The target was a response regulatory domain-containing protein from Cyclobacteriaceae.

Target sequence: MLQANESRIKAIVYDFAPSNTVKILDMINNLPFVENLGTVYSQDSIEEKIIEHKANLVFVNICYKMRSGKFSPDQVIERIKTLNPLAKIILCKSHIGPLLRQLYLHQGFDFVIDKVNDFDKIPDLLHSISAEKESQNAAMVA

Starting minibinder sequence: SSLKKLIAWKKTLNQAMRELFRKKSNPDSSNPEENEDIEEEAEEIKSFAKDFKRRLKKALKKEEEEEDDD

The two are predicted to dock like this:
């Protein structure tokens, strides 16, 4: 019998930049293949959404100050991938240069989106992620 | 593969640190807005360096433990 939980994207927004969270949520709500699991503000809430609600995509919506000591993206990425190795983690950050983009990708984000220049490309990215998840499910069954 | 990714990360981190150091030392950068942006980037790069050291220690420790069991 089919797995009920899983070709559909189940998305949360981990919010460190409230001014842009509404835009991300509005965009998600216009995509019928994406289930909006809402905004979270703590790592414990991320873990709850993964474990109990089967979240499989995490937007990390940051401002620079989050790296100055209160949260570690490194620890958040590690915990998310431990709980769901197939989860995708998308960093959303305003205006990001190429070296910093590469550093975030090396840190373990699956995708890095410049909120100023590339916001309109997120729906196509989510379509690609959905297609990849369907392909991965087919490979696991085969 | 884990060590290869860390080596690539270290190379990128070193390049970012060098470019930042040149910006901070460059007298042409007397613009106050640019100086604030440079200081914010410096804190971000310091955070990456800390994360790299943490990941390197984990990778070396994991390699030791897997050799013992497998």

All structures and binding outcomes here were predicted from models of the binder with its target, and none was measured.

The first variant, K5Q+Q15Y, was predicted to weaken binding relative to the starting design, which served as the initial reference. In the binder's first helix, K5 had grazed target H106, whereas Q5 made no lasting contact. Y15 lay against target L99, much as glutamine had. These small differences did not clearly explain the decline.

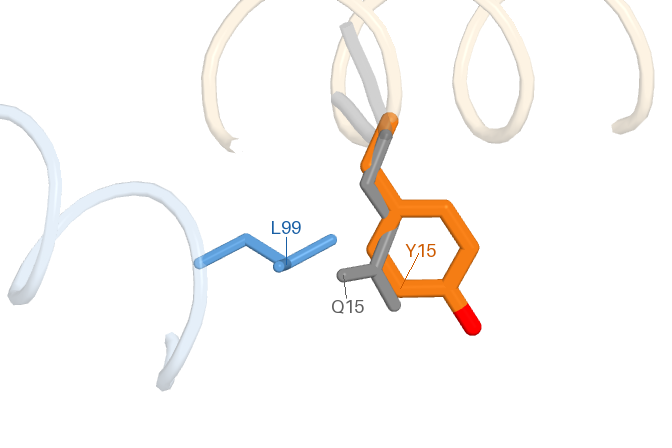
Q15Y beside target L99, with the old side chain in gray, the new one in orange and the target in blue. Here and below, any dashes link polar atoms that lie close in one sampled model; the description keeps to bonds found in a majority of the models.

E40T+I45F+F48Q+D51P, all in the second helix, was predicted to weaken binding greatly. Binder E40 had rested on target Y64, I45 had brushed target L100, and D51 had hydrogen-bonded to target Q107. Binder F48 had nestled among target L100, L103, Y104 and Q107. The variant could not be placed reliably, but a polar glutamine on that largely hydrophobic patch and a proline within a helix were both plausible liabilities.

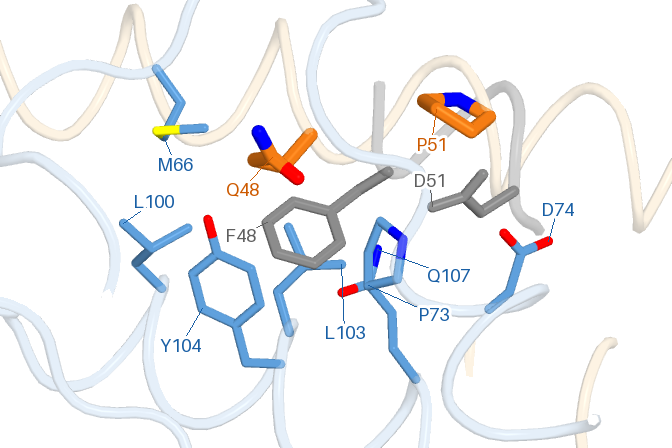
F48Q and D51P near target D74, L100, L103, Y104 and Q107.

Weaker binding was also predicted for E39R+E41N+S47E+R55K. Binder position 39 stayed out of contact, while N41 gained hydrogen bonds to target K93 and the backbone of target H95. However, E47 lost serine's hydrogen bond to target R67. K55 preserved a salt bridge to target D74, but binder positions 9, 51 and 55 all lost contacts with target Q107, which may have outweighed the gains.

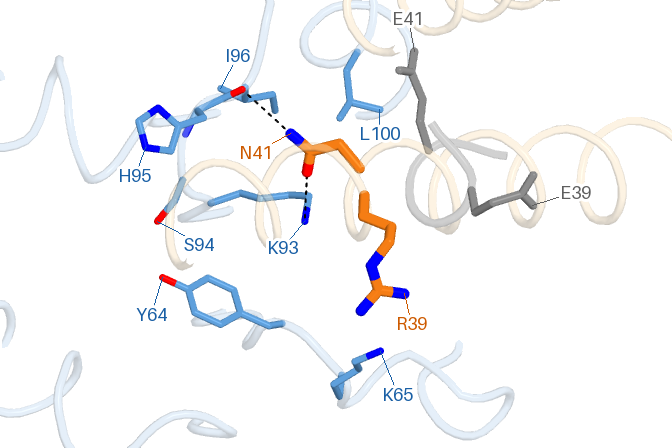
E41N and E39R with target residues including Y64, K93, H95 and L100.

A8N+L13V+A16S+D51M sharply weakened predicted binding and left the binder's placement uncertain. In the reference, first-helix residues A8, L13 and A16 had met target H106, L103 and L99 respectively, A8 only lightly. Smaller or more polar side chains may have covered those leucines poorly, and methionine was an unlikely substitute in D51's hydrogen bond to target Q107.

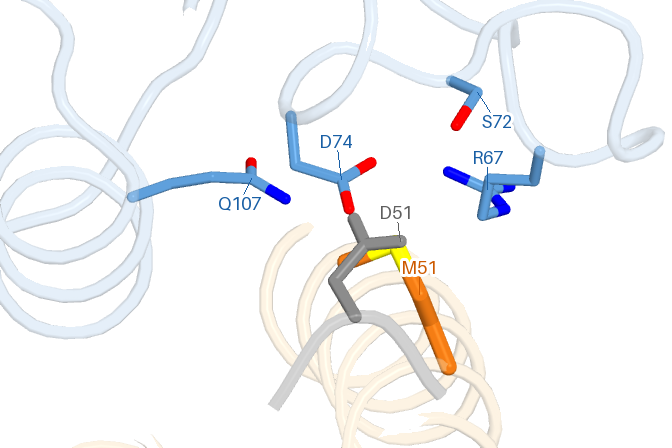
D51M among target R67, S72, D74 and Q107.

For A16M+S47T+D51E+R54F, the prediction was again much weaker binding, with no dependable model of the complex. Phenylalanine could not reproduce binder R54's salt bridges to target D74 and E78, and E51 retained a negative charge at a position close to target D74. Added bulk at binder positions 16 and 47, which had met target L99 and R67, may also have mattered.

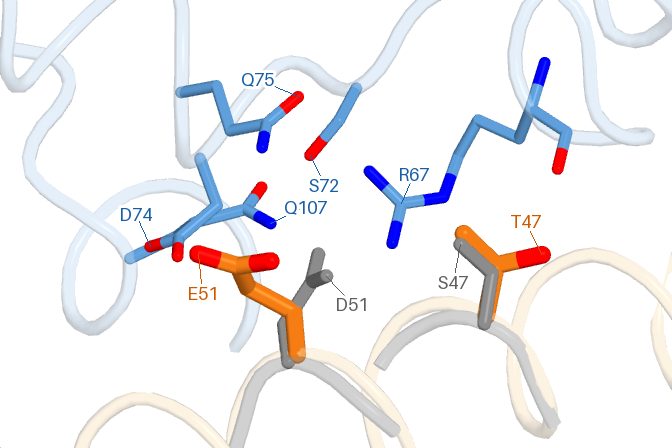
D51E and S47T laid onto the reference pose, near target R67, S72, D74 and Q107.

The pair I45R+R54W was predicted to weaken binding severely. It put a charge where binder I45 had skimmed target L100, and again removed the arginine that paired with target D74 and E78. The new contacts could not be established, so either replacement could have been responsible.

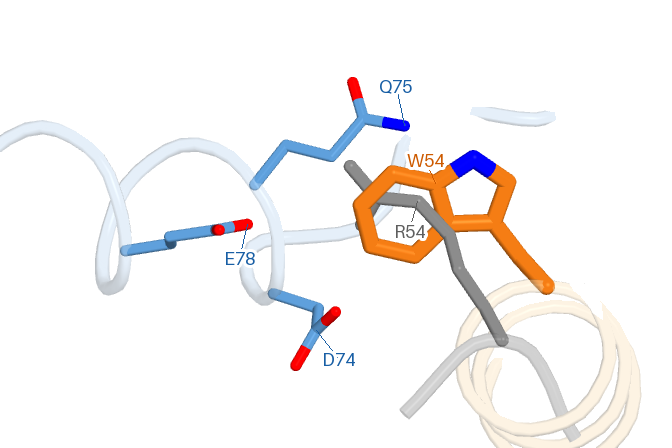
R54W beside target D74, Q75 and E78.

K5N+F48Y weakened predicted binding. Binder N5 kept a glancing contact with target H106, and Y48 retained phenylalanine's neighbors while adding a hydrogen bond to target Y104. Binder R54 also gained one to target S72. The contacts did not explain the loss, although burying a hydroxyl can cost more in lost interactions with water than a new hydrogen bond repays.

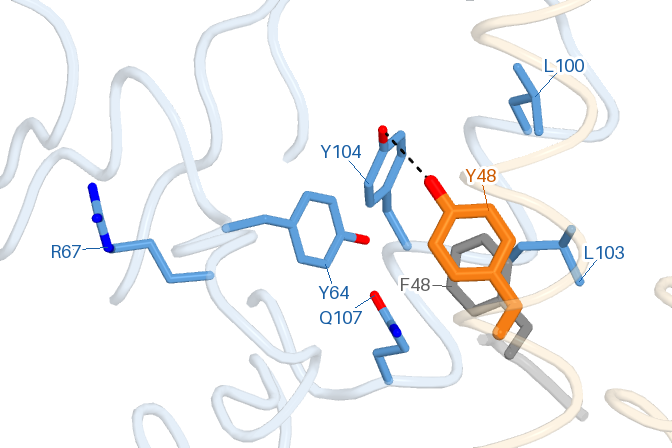
F48Y with target residues including L100, L103, Y104 and Q107.

F48L+D51S was predicted to strengthen binding greatly and became the reference. Binder L48 gave up target L100 but stayed seated against target L103, Y104 and Q107. Where D51 had pressed a negative charge against target D74, S51 formed a hydrogen bond to it and kept the one to target Q107. Relief of repulsion by a small, neutral, polar residue was an attractive explanation, consistent with the poor showing of variants carrying proline, methionine or glutamate there. Still, neither replacement was tried alone, so the credit could not be divided.

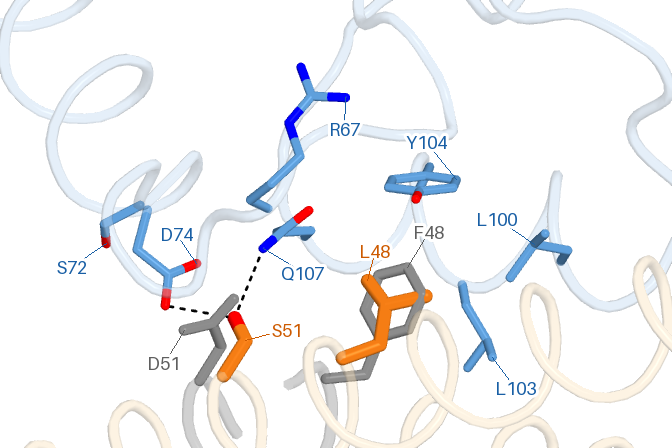
F48L and D51S facing target D74, L100, L103, Y104 and Q107.

Added to this new reference, Q15L+S30G left predicted binding essentially unchanged and was not kept. Binder L15 rested on target L99 as glutamine had, and position 30, in the binder's loop, remained out of contact. Greater hydrophobicity at position 15 brought no evident benefit.

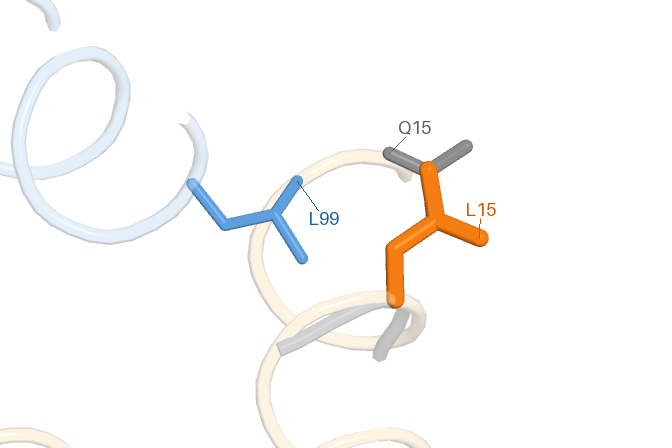
Q15L next to target L99.

E43L+E44Q likewise made little difference to predicted binding and was set aside. Binder L43 made new contacts with target Y64 and K65. Q44 kept the hydrogen bond to target Y104 but lost the salt bridge that E44 formed with target K93 in this reference. The bridge from binder K58 to target E78 also disappeared, so gains and losses may have canceled.

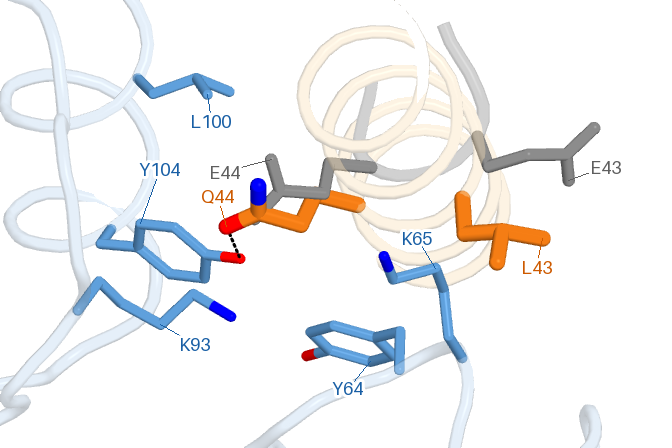
E44Q and E43L near target Y64, K65, K93, L100 and Y104.

E19D+E40D+E44Q+R55H was predicted to strengthen binding, and all four replacements joined the reference. Binder D40 formed a salt bridge with target K93, whereas E40 had leaned on target Y64. Q44 kept its contact with target L100 and its hydrogen bond to target Y104. Since E44Q had brought no gain in the previous variant, handing the lysine pairing from position 44 to position 40 may have helped.

Other contacts thinned. Binder D19 only just reached target L99, and H55 traded arginine's salt bridge and hydrogen bond for faint contacts with target D74 and Q107. No single replacement could be credited with the gain.

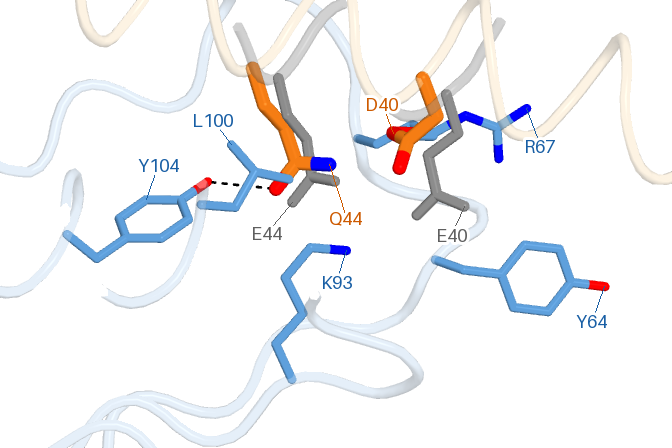
E44Q and E40D with target Y64, R67, K93, L100 and Y104.

With N35L+E43L, predicted binding held about level, and the reference stayed. Binder position 35 was out of contact before and after, while L43 lost glutamate's marginal contacts with target R67 and G69. The packing that L43 had shown earlier did not recur, suggesting that it was no dependable anchor.

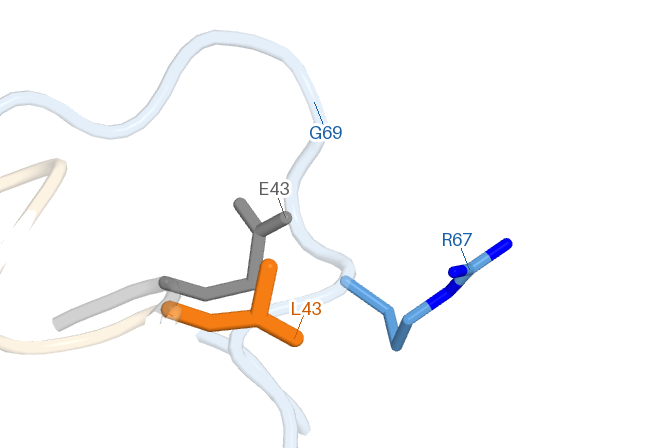
E43L near target R67 and G69.

K5Y+L13F+E36K+Q44R was predicted to weaken binding substantially, and no trustworthy bound arrangement emerged. Binder Q44 had met target L100 and Y104, and an arginine there might have been repelled by nearby target K93. F13 might also have crowded target L103, where leucine had fitted. Binder K5 and E36 had made little or no contact.

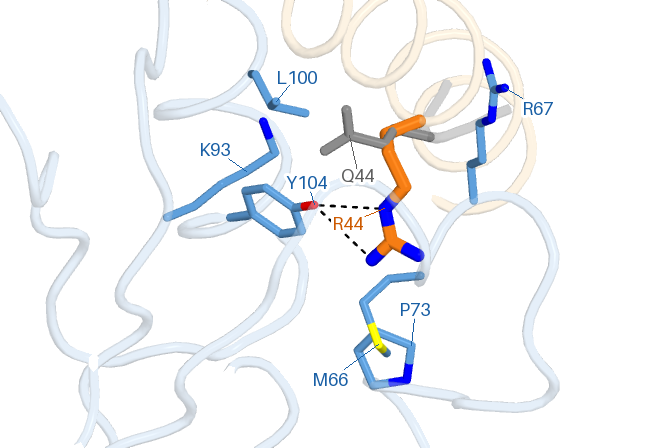
Q44R among target residues including R67, K93, L100 and Y104.

Much weaker binding was predicted for W9F+Q15L+F52Y+D69N. Binder F9 kept tryptophan's contacts with target H106 and Q107 and also reached target L103. L15 stayed on target L99, and binder positions 52 and 69 remained off the interface. Elsewhere, binder S51 and R54 lost close packing with target Q107 and D74, respectively. These modest shifts did not account for so large a drop. Q15L had seemed harmless earlier, which cast suspicion on the other replacements, perhaps the smaller ring at position 9 or a change within the binder at position 52.

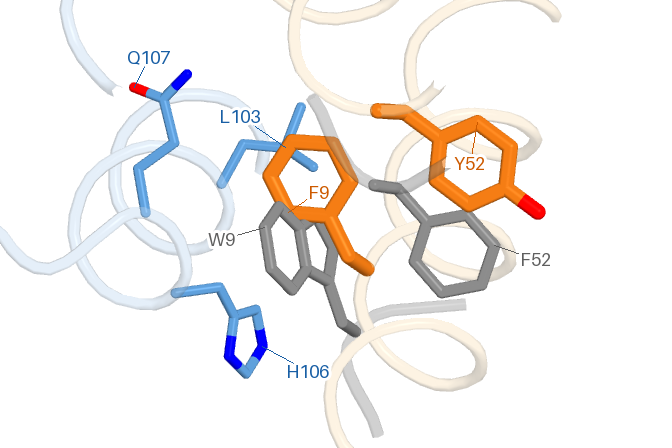
W9F and F52Y with target L103, H106 and Q107.

T12Y+Q15E was predicted to weaken binding. Binder T12 had sat against target L103, and tyrosine extended that contact to target Q102 and H106, while E15 remained on target L99. The broader footprint may have been offset by an awkward fit of the ring or by the cost of placing a charge against leucine.

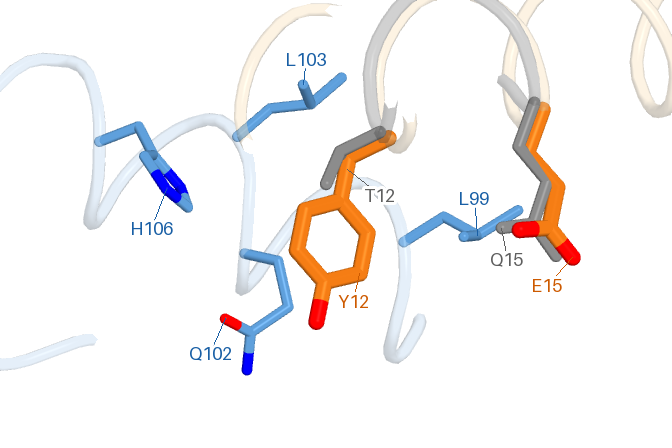
T12Y and Q15E beside target L99, Q102, L103 and H106.

W9V+T12V+S51H+K58R weakened predicted binding by a wide margin, leaving the binding mode unresolved. Valine offered far less surface than binder W9 had presented to target H106 and Q107, and histidine may have been too large for S51's place by target D74 and Q107. The replacements at binder positions 12 and 58, which had met target L103 and E78, were milder but could not be ruled out.

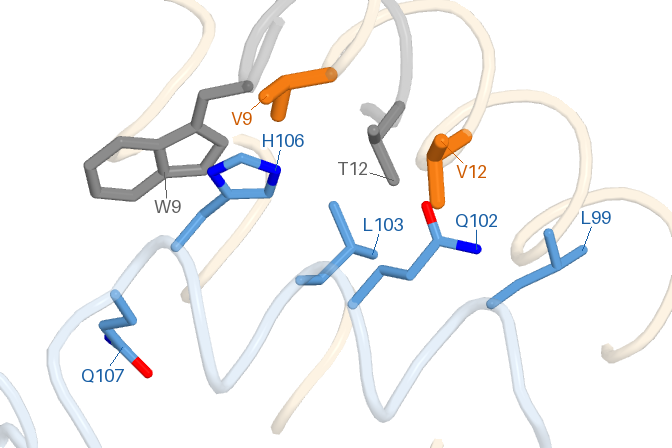
T12V and W9V near target L99, Q102, L103, H106 and Q107.

The best design overall carried E19D+E40D+E44Q+F48L+D51S+R55H, which together were predicted to strengthen binding greatly over the start.

Final sequence: SSLKKLIAWKKTLNQAMRDLFRKKSNPDSSNPEENEDIEDEAEQIKSLAKSFKRHLKKALKKEEEEEDDD

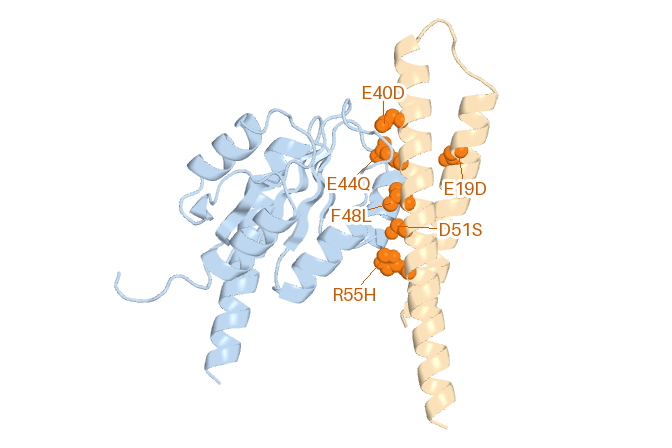
The final complex, with the target in pale blue, the binder in pale orange and the side chains that differ from the start as orange spheres.

Against this target, the predictions favored a snug hydrophobic center bordered by well-matched polar groups, although every preference was inferred from combined replacements. On the binder's first helix, the large ring of W9 covered target H106 and Q107, T12 and L13 covered target L103, and Q15 and the small A16 met target L99. On the second, the aliphatic L48 sat against target L103, Y104 and Q107.

Around that center, the favored binder had a small, neutral hydrogen-bonding residue at position 51 for target D74 and Q107, an acid at 40 for target K93, and a hydrogen-bonding side chain at 44 for target Y104. Binder S47 bonded to the backbone of target F71, and basic residues at binder positions 54 and 58 paired with target D74 and E78. The predictions disfavored variants with an acid, a bulky residue or proline at binder position 51, an aromatic at 54, arginine at 44, a polar group at 48 or a smaller side chain at 9. Extra contacts alone were no assurance of stronger predicted binding.